The target is a BpuSI family type II restriction endonuclease from Morganellaceae, or possibly one domain of it.

Target sequence: MIPKLPSYSDQENSVFHPAFEYALNEALKIRQAEHIEIRKQYQSPTGPIDLILFNTQTQKVILPIEIKRTQSNVRGGGRRQARDYWQNLGTKCETPFYCVSNLELIELFRYDESRPKTSAQQIKLENPIIGSLASSLGDEN

Starting minibinder: MEEVEDLLVEFLASLLEIMEEIAGSPISARVAVRIDGGVLTVDFVLDYDDDSPDDAREIEERLRRITRRLRERAVEILRRR

Co-folded model of the target and the binder:
């Protein structure tokens, strides 16, 4: 049986946060990022941030993360909320990144994508499409 | 269930790597990783000024390597069965 990623319609705090936090800890181990901690409900001038990556050496935020239940919430208010967190952290955040996710969709932003750019080139990279999870067994060795 | 967790872990690890790769760049970027209906999609939108076309190309090449590795890891995880 081919596994499928969970889709969340549950409360953000009771179901999604623990699963996301677990996977993020494992990803940090893969990246050997021993000085990076996950902190929950991190207080900011505009309210608590769901999750952050925190650099224990610099004592600064690396990445504010907003967690939403649905893709509509990620694409709607979640992007603005995460951007606002990053902007209001100011010098307390050492990177230009912010993130919003609901497990099925994870968006990482650098800078405010909503601002018009007059000289920008948009490059869409080739998507690695696996098709249905069942059909992936037919891939060339 | 274990395969789902392994896939999510690999997605997040690749996202962290992408963040490291573009952190020093003056360009704006949106990176989206999505699984929908069994299809893995990784979209990049790079937004740079005319002054840095070589930097955008170099970043794109690095991102392509990361996404290719992610695809290979995802296929490997699914084939462990």

Every structure and outcome here is a model's prediction, and none has been tested in the laboratory.

The first mutant puts proline in place of the binder's Ser28, a loop residue lying against target Tyr111, and phenylalanine in place of Val33, whose backbone in the first strand hydrogen-bonds to target Ile106. What does this do to binding?

Prediction: It strengthens binding, and this mutant becomes the current lead. Pro28 rests against target Asp112 and Arg115, and Phe33 keeps the backbone bond, though binder Ala23 loses its bond to target Arg110. Proline may stiffen the loop, but either mutation could be responsible.

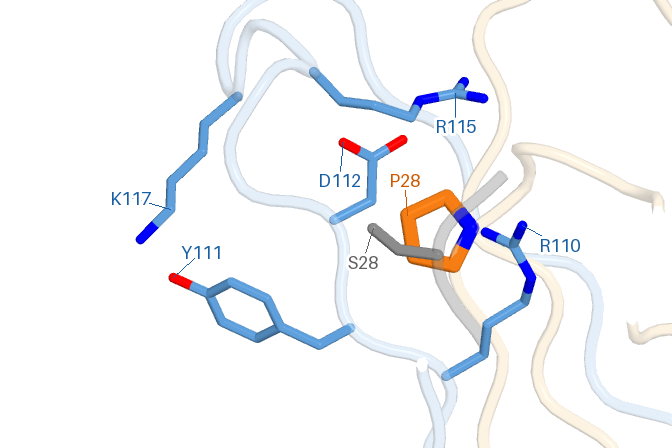
Proline in place of Ser28 near target Tyr111, Asp112 and Arg115, with the old side chain gray, the new one orange and target residues blue. Here and below, any dashes link polar atoms that lie close in one sampled model; some don't hold up in repeat predictions, and the text doesn't count them.

In the binder's second strand, tyrosine goes in place of Leu40, which touches target Ile129 and Ile130, and lysine in place of Phe44, which touches target Leu125. Both old residues also make backbone bonds to the target. In which direction does this push binding?

Prediction: Steeply downward, with no reliable bound arrangement. A bulky polar ring and a charge may fit poorly where hydrophobic side chains sat.

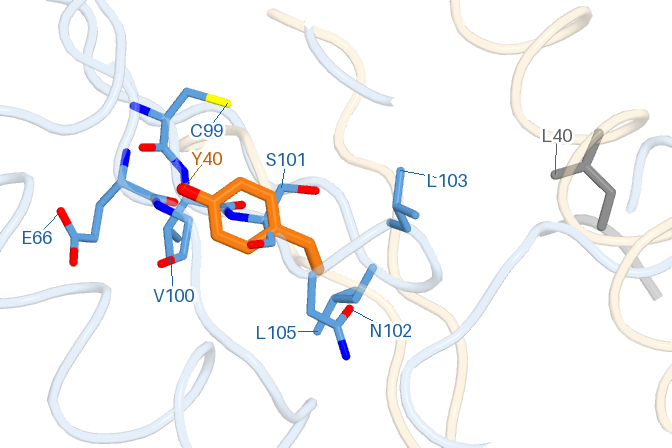
Tyrosine in place of Leu40, overlaid on the earlier pose near target Ile67, Leu103 and Leu105.

Leucine goes in place of the binder's Phe33, backbone-bonded to target Ile106, and tyrosine in place of Arg68, which grazes target Asn127 from the second helix. How would this change engagement with the target?

Prediction: Engagement is essentially unchanged, and the current lead stays. Leu33 keeps the backbone bond, Tyr68 finds no lasting partner, and binder Leu40 leaves target Ile130. Neither original side chain seems essential in this setting.

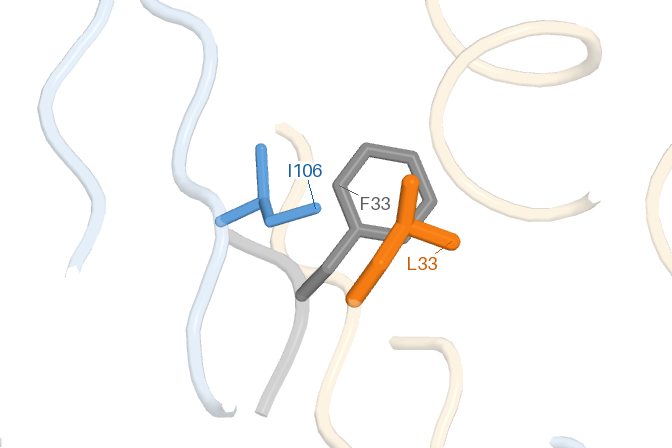
Leucine in place of Phe33 beside target Ile106.

The binder's Met19 reaches from the first helix to target Leu63, Phe97 and Leu108, while Asp47 in the second strand brushes target Arg115, Gln121 and Gln122. True or false: valine in place of Met19, with histidine in place of Asp47, would cost some binding.

Prediction: True, binding is lost. Val19 still meets target Phe97 and Leu108 but no longer Leu63, and His47 lies against target Thr118. Methionine's length probably fills this hydrophobic patch better, although the histidine may share the blame.

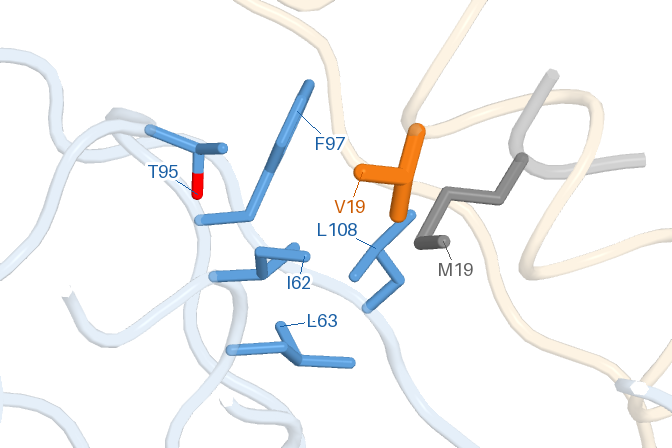
Valine in place of Met19 among target Leu63, Phe97 and Leu108.

Take asparagine in place of the binder's Ala29, whose backbone in the first strand pairs with target Arg110, and proline in place of Ala74, which skims target Ile129 and Ile130 from the second helix. Is this mutant at least as good as the current lead?

Prediction: No, it falls far short, and its placement on the target is uncertain. Proline lacks the amide hydrogen a helix needs, and asparagine tends to disfavor strands, so either could upset the fold.

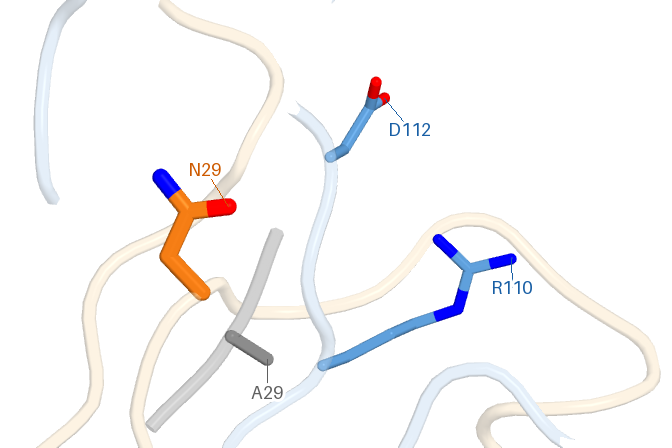
Asparagine in place of Ala29, overlaid on the earlier pose near target Arg110 and Asp112.

The binder's Leu12, in the first helix, nestles against target Phe20, Ala23 and Leu24, and its loop residue Ile27 lightly touches target Arg110 and Arg115. What does proline in place of Leu12, with valine in place of Ile27, do to binding?

Prediction: It weakens binding greatly. The binder shifts, Pro12 meets target Ala23 and Ile106, and Val27 only grazes target Arg110. Other contacts along the helix disappear, and binder Asp47 approaches the like-charged target Asp112. Proline probably both distorts the helix and removes a hydrophobic anchor.

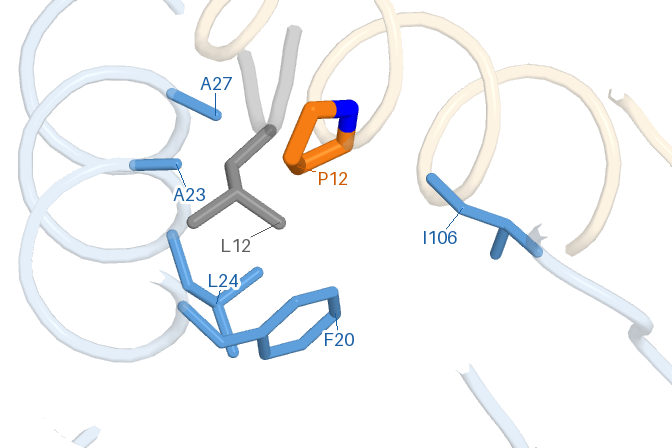
Proline in place of Leu12 near target Phe20, Ala23, Leu24 and Ile106.

Glutamine goes in place of the binder's Arg34, a first-strand residue touching target Leu105 and close to target Arg75. Alanine goes in place of Phe44, which meets target Leu125 through both side chain and backbone. Which way does binding move?

Prediction: Upward, and this mutant becomes the current lead. Gln34 keeps the Leu105 contact and hydrogen-bonds to target Gln71 and Arg75, while Ala44 keeps both links to Leu125. Trading repulsion between positive charges for hydrogen bonds is a plausible cause, though the alanine may contribute.

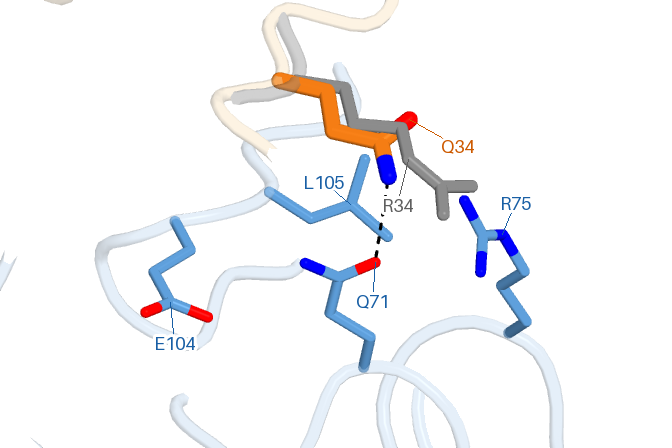
Glutamine in place of Arg34 near target Gln71, Arg75 and Leu105.

Leucine goes in place of the binder's Ile22, which ends the first helix against target Phe97 and bonds through its backbone to target Arg110. Phenylalanine goes in place of Ala29, also backbone-bonded to Arg110. How would engagement change?

Prediction: Engagement strengthens, and both mutations join the current lead. Phe29 keeps the backbone bond and lies against target Phe97 and Arg110, which Leu22 now only brushes. The binder shifts, restoring its Ala23 bond to Arg110 and adding contacts with target Ile106 and Leu108, while its Asp47 and Tyr48 lose some contacts. The ring may cover surface that alanine could not reach, but its effect is not separable from the leucine's.

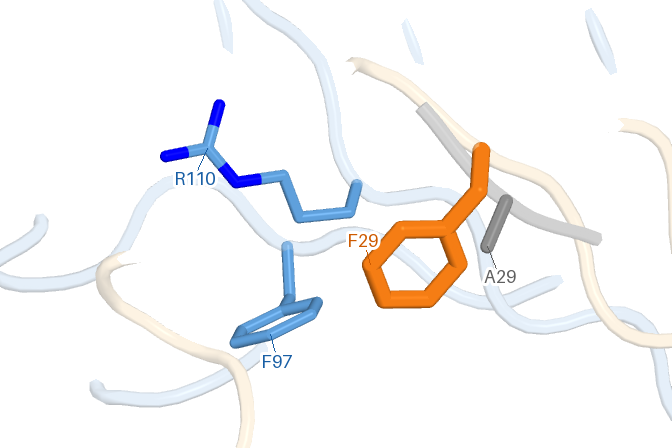
Phenylalanine in place of Ala29 beside target Phe97 and Arg110.

In the binder's second strand, Thr41 has no consistent target partner and Asp43 skims target Gln122 through Leu125. True or false: serine in place of Thr41, with glutamate in place of Asp43, would cost some binding.

Prediction: False; binding is retained, and the current lead stays. Ser41 brushes target Asn127 and Ile129, Glu43 makes no lasting contact, and binder Arg64 loses its bond to target Leu125. Both mutations are conservative and seem peripheral.

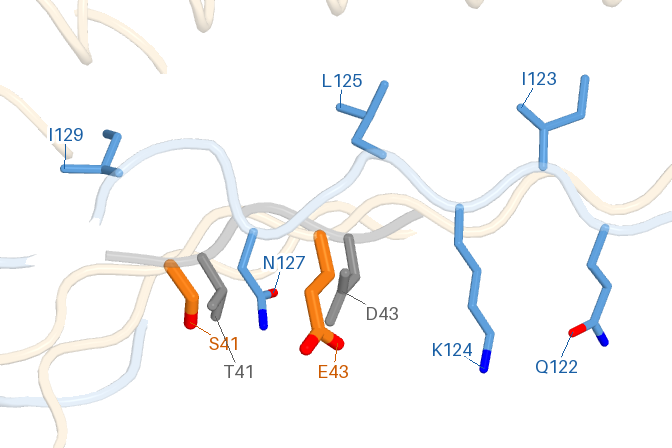
Serine in place of Thr41 and glutamate in place of Asp43, along target Gln122 to Leu125, Asn127 and Ile129.

Threonine goes in place of the binder's loop residue Ser25, and leucine in place of Phe33. The old residues touch target Arg110 and Ile106 respectively, each also bonding through its backbone. Does this mutant at least match the current lead?

Prediction: No, it falls short. Thr25 keeps serine's contacts, while Leu33 keeps the backbone bond but loses the side-chain contact with Ile106. That loss might matter, yet leucine was tolerated here earlier, so the contacts do not settle the cause.

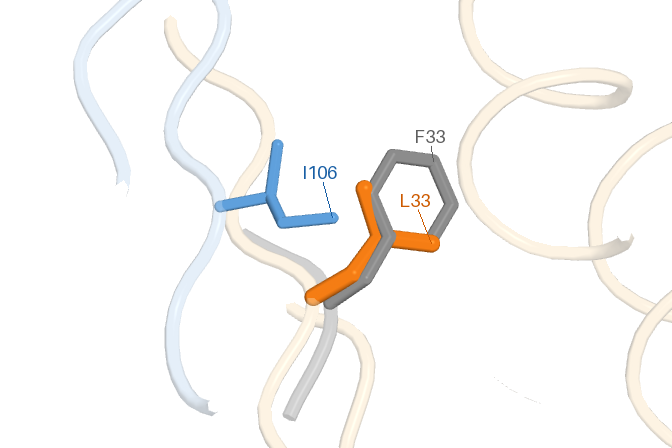
Leucine in place of Phe33 next to target Ile106.

The binder's Ile35, in the first strand, pairs through its backbone with target Glu104, and Val39, in the second, grazes target Pro128 through Ile130. What does arginine in place of Ile35, with isoleucine in place of Val39, do to binding?

Prediction: Nothing notable; binding holds steady and the current lead stays. Arg35 adds a salt bridge to Glu104, and Ile39 brushes target Ile129 and Gly131. Backbone bonds to target Leu125 and Ser119 disappear, as does binder Asp49's salt bridge to target Arg115, perhaps cancelling any gain.

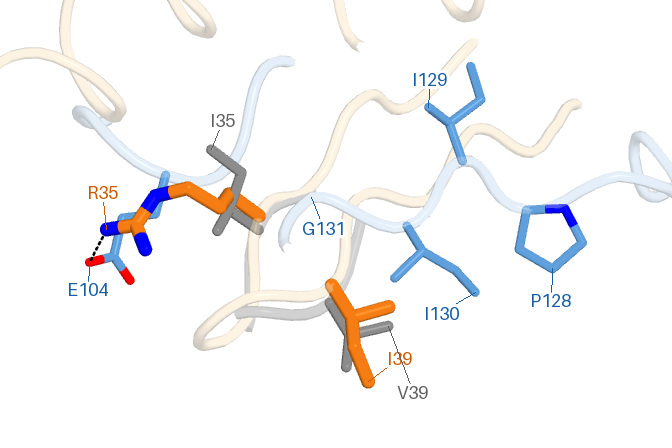
Arginine in place of Ile35 and isoleucine in place of Val39, near target Glu104 and Pro128 to Gly131.

Phenylalanine goes in place of the binder's Leu40, now just touching target Pro128, and asparagine in place of its Leu63, which lies against target Leu125 from the second helix. In which direction does this push binding?

Prediction: Sharply downward, leaving no trustworthy model of the complex. Asparagine may spoil a hydrophobic contact or the binder's core. Both aromatic replacements of Leu40 accompany large losses, suggesting crowding, but neither comes alone.

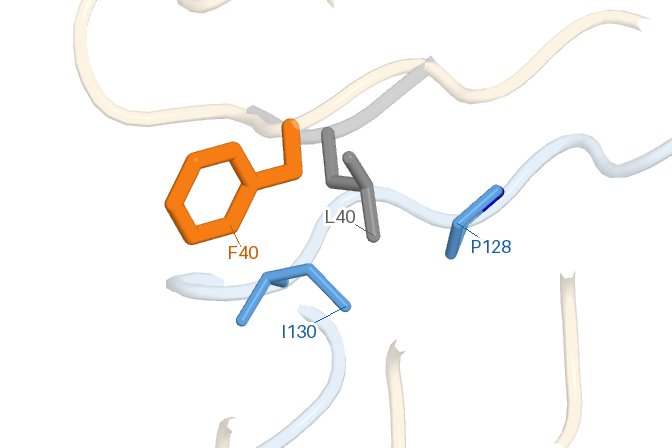
Phenylalanine in place of Leu40, overlaid on the earlier pose near target Pro128 and Ile130.

Tryptophan goes in place of the binder's Phe29, which lies against target Phe97 and Arg110. Phenylalanine goes in place of Leu46, a second-strand residue touching target Ile123 and backbone-bonded to target Gln121. How would this change engagement?

Prediction: It weakens engagement. Trp29 keeps the old contacts and adds target Leu108, while Phe46 keeps Ile123 but loses the backbone bond. Bonds from elsewhere in the binder to target Arg110, Ser119 and Gly131 also go. The extra bulk may pry the paired strands apart.

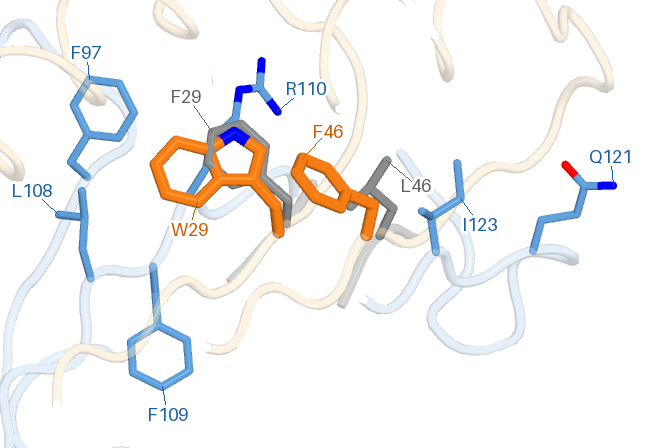
Tryptophan in place of Phe29 and phenylalanine in place of Leu46, near target Phe97, Leu108, Arg110, Gln121 and Ile123.

The binder's Glu17, in the first helix, forms a salt bridge with target Arg31. Its Arg64, in the second, touches target Leu125 and hydrogen-bonds to the backbone there and at Lys124. True or false: aspartate in place of Glu17, with lysine in place of Arg64, would cost some binding.

Prediction: False; binding is about the same, and the current lead stays. Asp17 keeps the salt bridge, though binder Glu20 loses its own. Lys64 still touches Leu125 without the hydrogen bonds, which suggests they are dispensable.

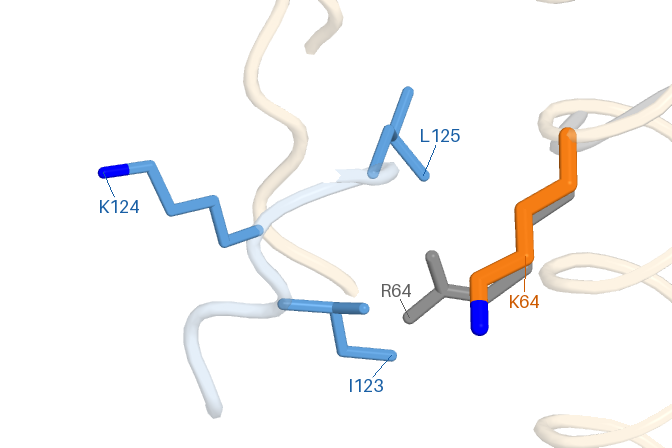
Lysine in place of Arg64 beside target Ile123, Lys124 and Leu125.

In the binder's first helix, valine goes in place of Leu15, which touches target Leu108, and phenylalanine in place of Leu16, which touches target Ala27, Leu28 and Arg31. Is this mutant at least as good as the current lead?

Prediction: Yes, it roughly matches it, without replacing it. Both positions keep their partners and Phe16 reaches target Leu53, while binder Ala13 loses target Ala27 and Ile30. This surface seems to accept hydrophobic side chains of varied size.

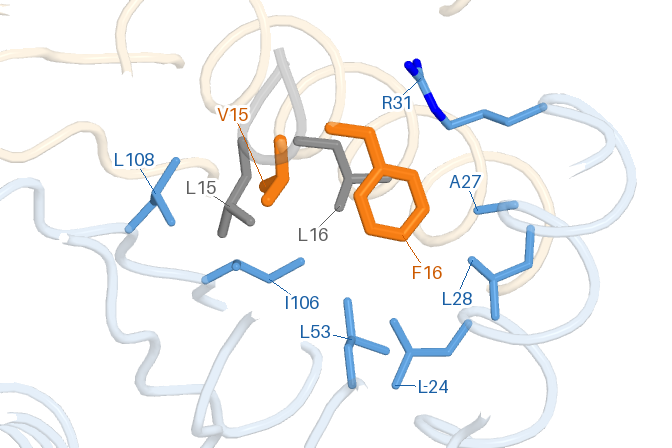
Valine in place of Leu15 and phenylalanine in place of Leu16, near target Ala27, Leu28, Arg31, Leu53 and Leu108.

The binder's Val9 touches target Ala23 and Glu26 from the first helix, and Phe33 both touches and pairs with target Ile106. What does threonine in place of Val9, with isoleucine in place of Phe33, do to binding?

Prediction: Very little, and the current lead stays. Thr9, similar to valine in shape, meets target Glu26 and Ala27. Ile33 keeps only the backbone bond, so the ring's contact with Ile106 appears not to be essential.

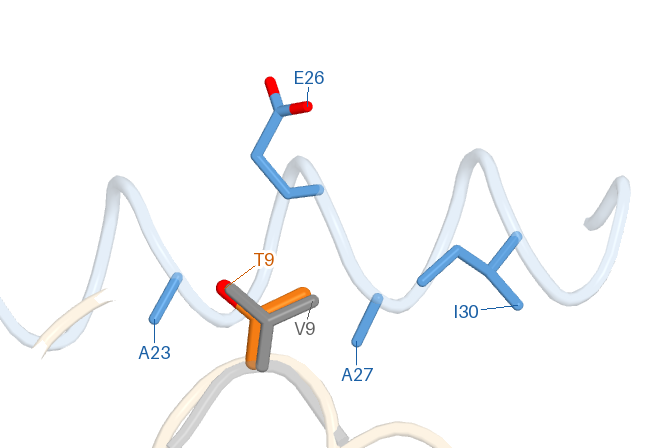
Threonine in place of Val9 near target Ala23, Glu26 and Ala27.

Glutamate goes in place of the binder's Asp43, which skims target Gln122 through Leu125, and alanine in place of Thr67, which touches Leu125 from the second helix. Which way does binding move?

Prediction: It stays about level, and the current lead is kept. Glu43 hydrogen-bonds to target Gln122, and Ala67 still meets Leu125. An exposed hydrogen bond may add little because water competes for it.

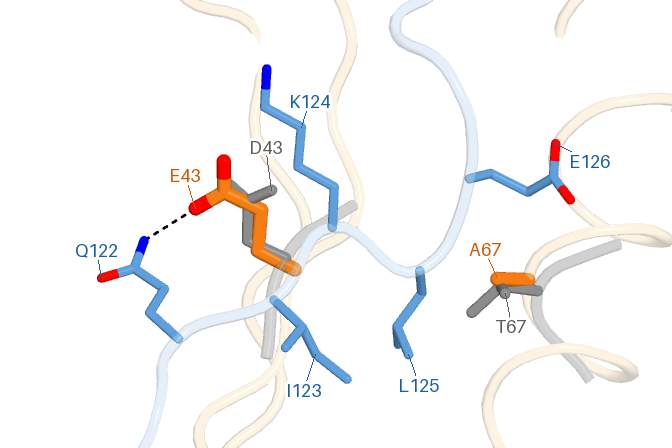
Glutamate in place of Asp43 and alanine in place of Thr67, along target Gln122 to Glu126.

The binder's Arg30, in the first strand, touches target Phe109, forms a salt bridge with target Glu107 and sits near target Arg79. The binder's own Arg79 grazes target Gly138 from the second helix. How would leucine in place of Arg30, with glycine in place of binder Arg79, change engagement?

Prediction: Engagement hardly changes, and the current lead stays. Leu30 lies against Glu107 and Phe109, Gly79 has no steady partner, and binder Asp43 gains a salt bridge to target Lys124. Removing an attraction and a repulsion together may even out.

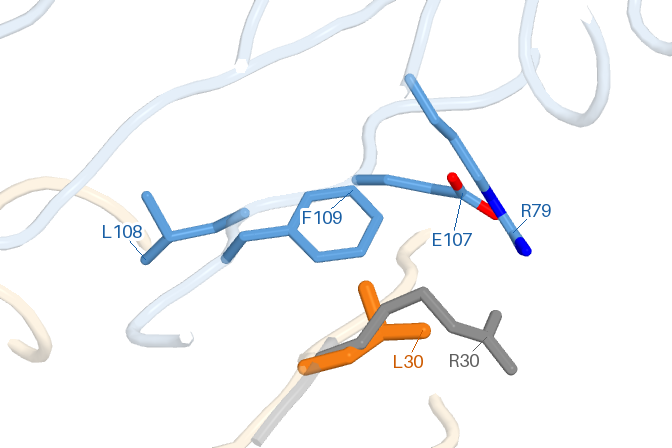
Leucine in place of Arg30 near target Arg79, Glu107 and Phe109.

The best design carries Leu22, Pro28, Phe29, Phe33, Gln34 and Ala44. It is predicted to bind far better than the starting design, with a confidently modelled interface.

Final sequence: MEEVEDLLVEFLASLLEIMEELAGSPIPFRVAFQIDGGVLTVDAVLDYDDDSPDDAREIEERLRRITRRLRERAVEILRRR

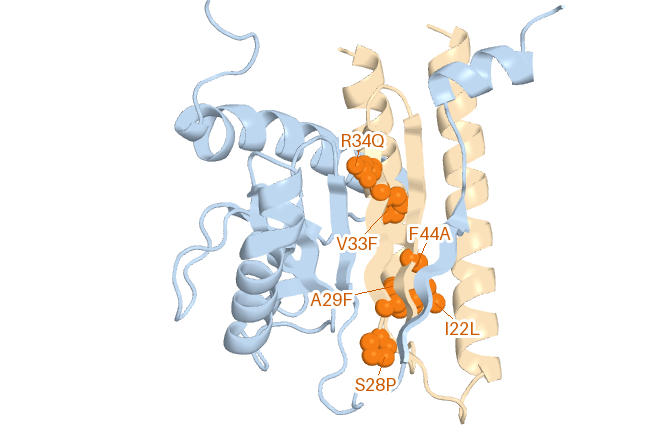
The whole final complex, with the target pale blue, the binder pale orange and side chains that differ from the start as orange spheres.

Against this target, the predictions favor an unbroken first helix with a hydrophobic face: leucine at binder position 12, hydrophobic side chains at 15 and 16, and a long methionine at 19 reaching target Leu63, Phe97 and Leu108. An acidic residue at 17 complements target Arg31. They also favor backbone pairing of the first strand with target Glu104 through Arg110, and of the second with target Ser119 through Leu125, with binder Leu63 covering Leu125.

Among the side chains tried, the predictions favor phenylalanine at binder position 29 against target Phe97 and Arg110, a neutral hydrogen-bonding residue at 34 beside target Arg75, and proline in the loop at 28. Phenylalanine or isoleucine serves at 33, and alanine suffices at 44. They disfavor proline within the helices, aromatic rings at 40 and 46, tryptophan at 29, and polar or charged replacements at 44 and 63. Because every mutation comes paired with another, these preferences remain inferences.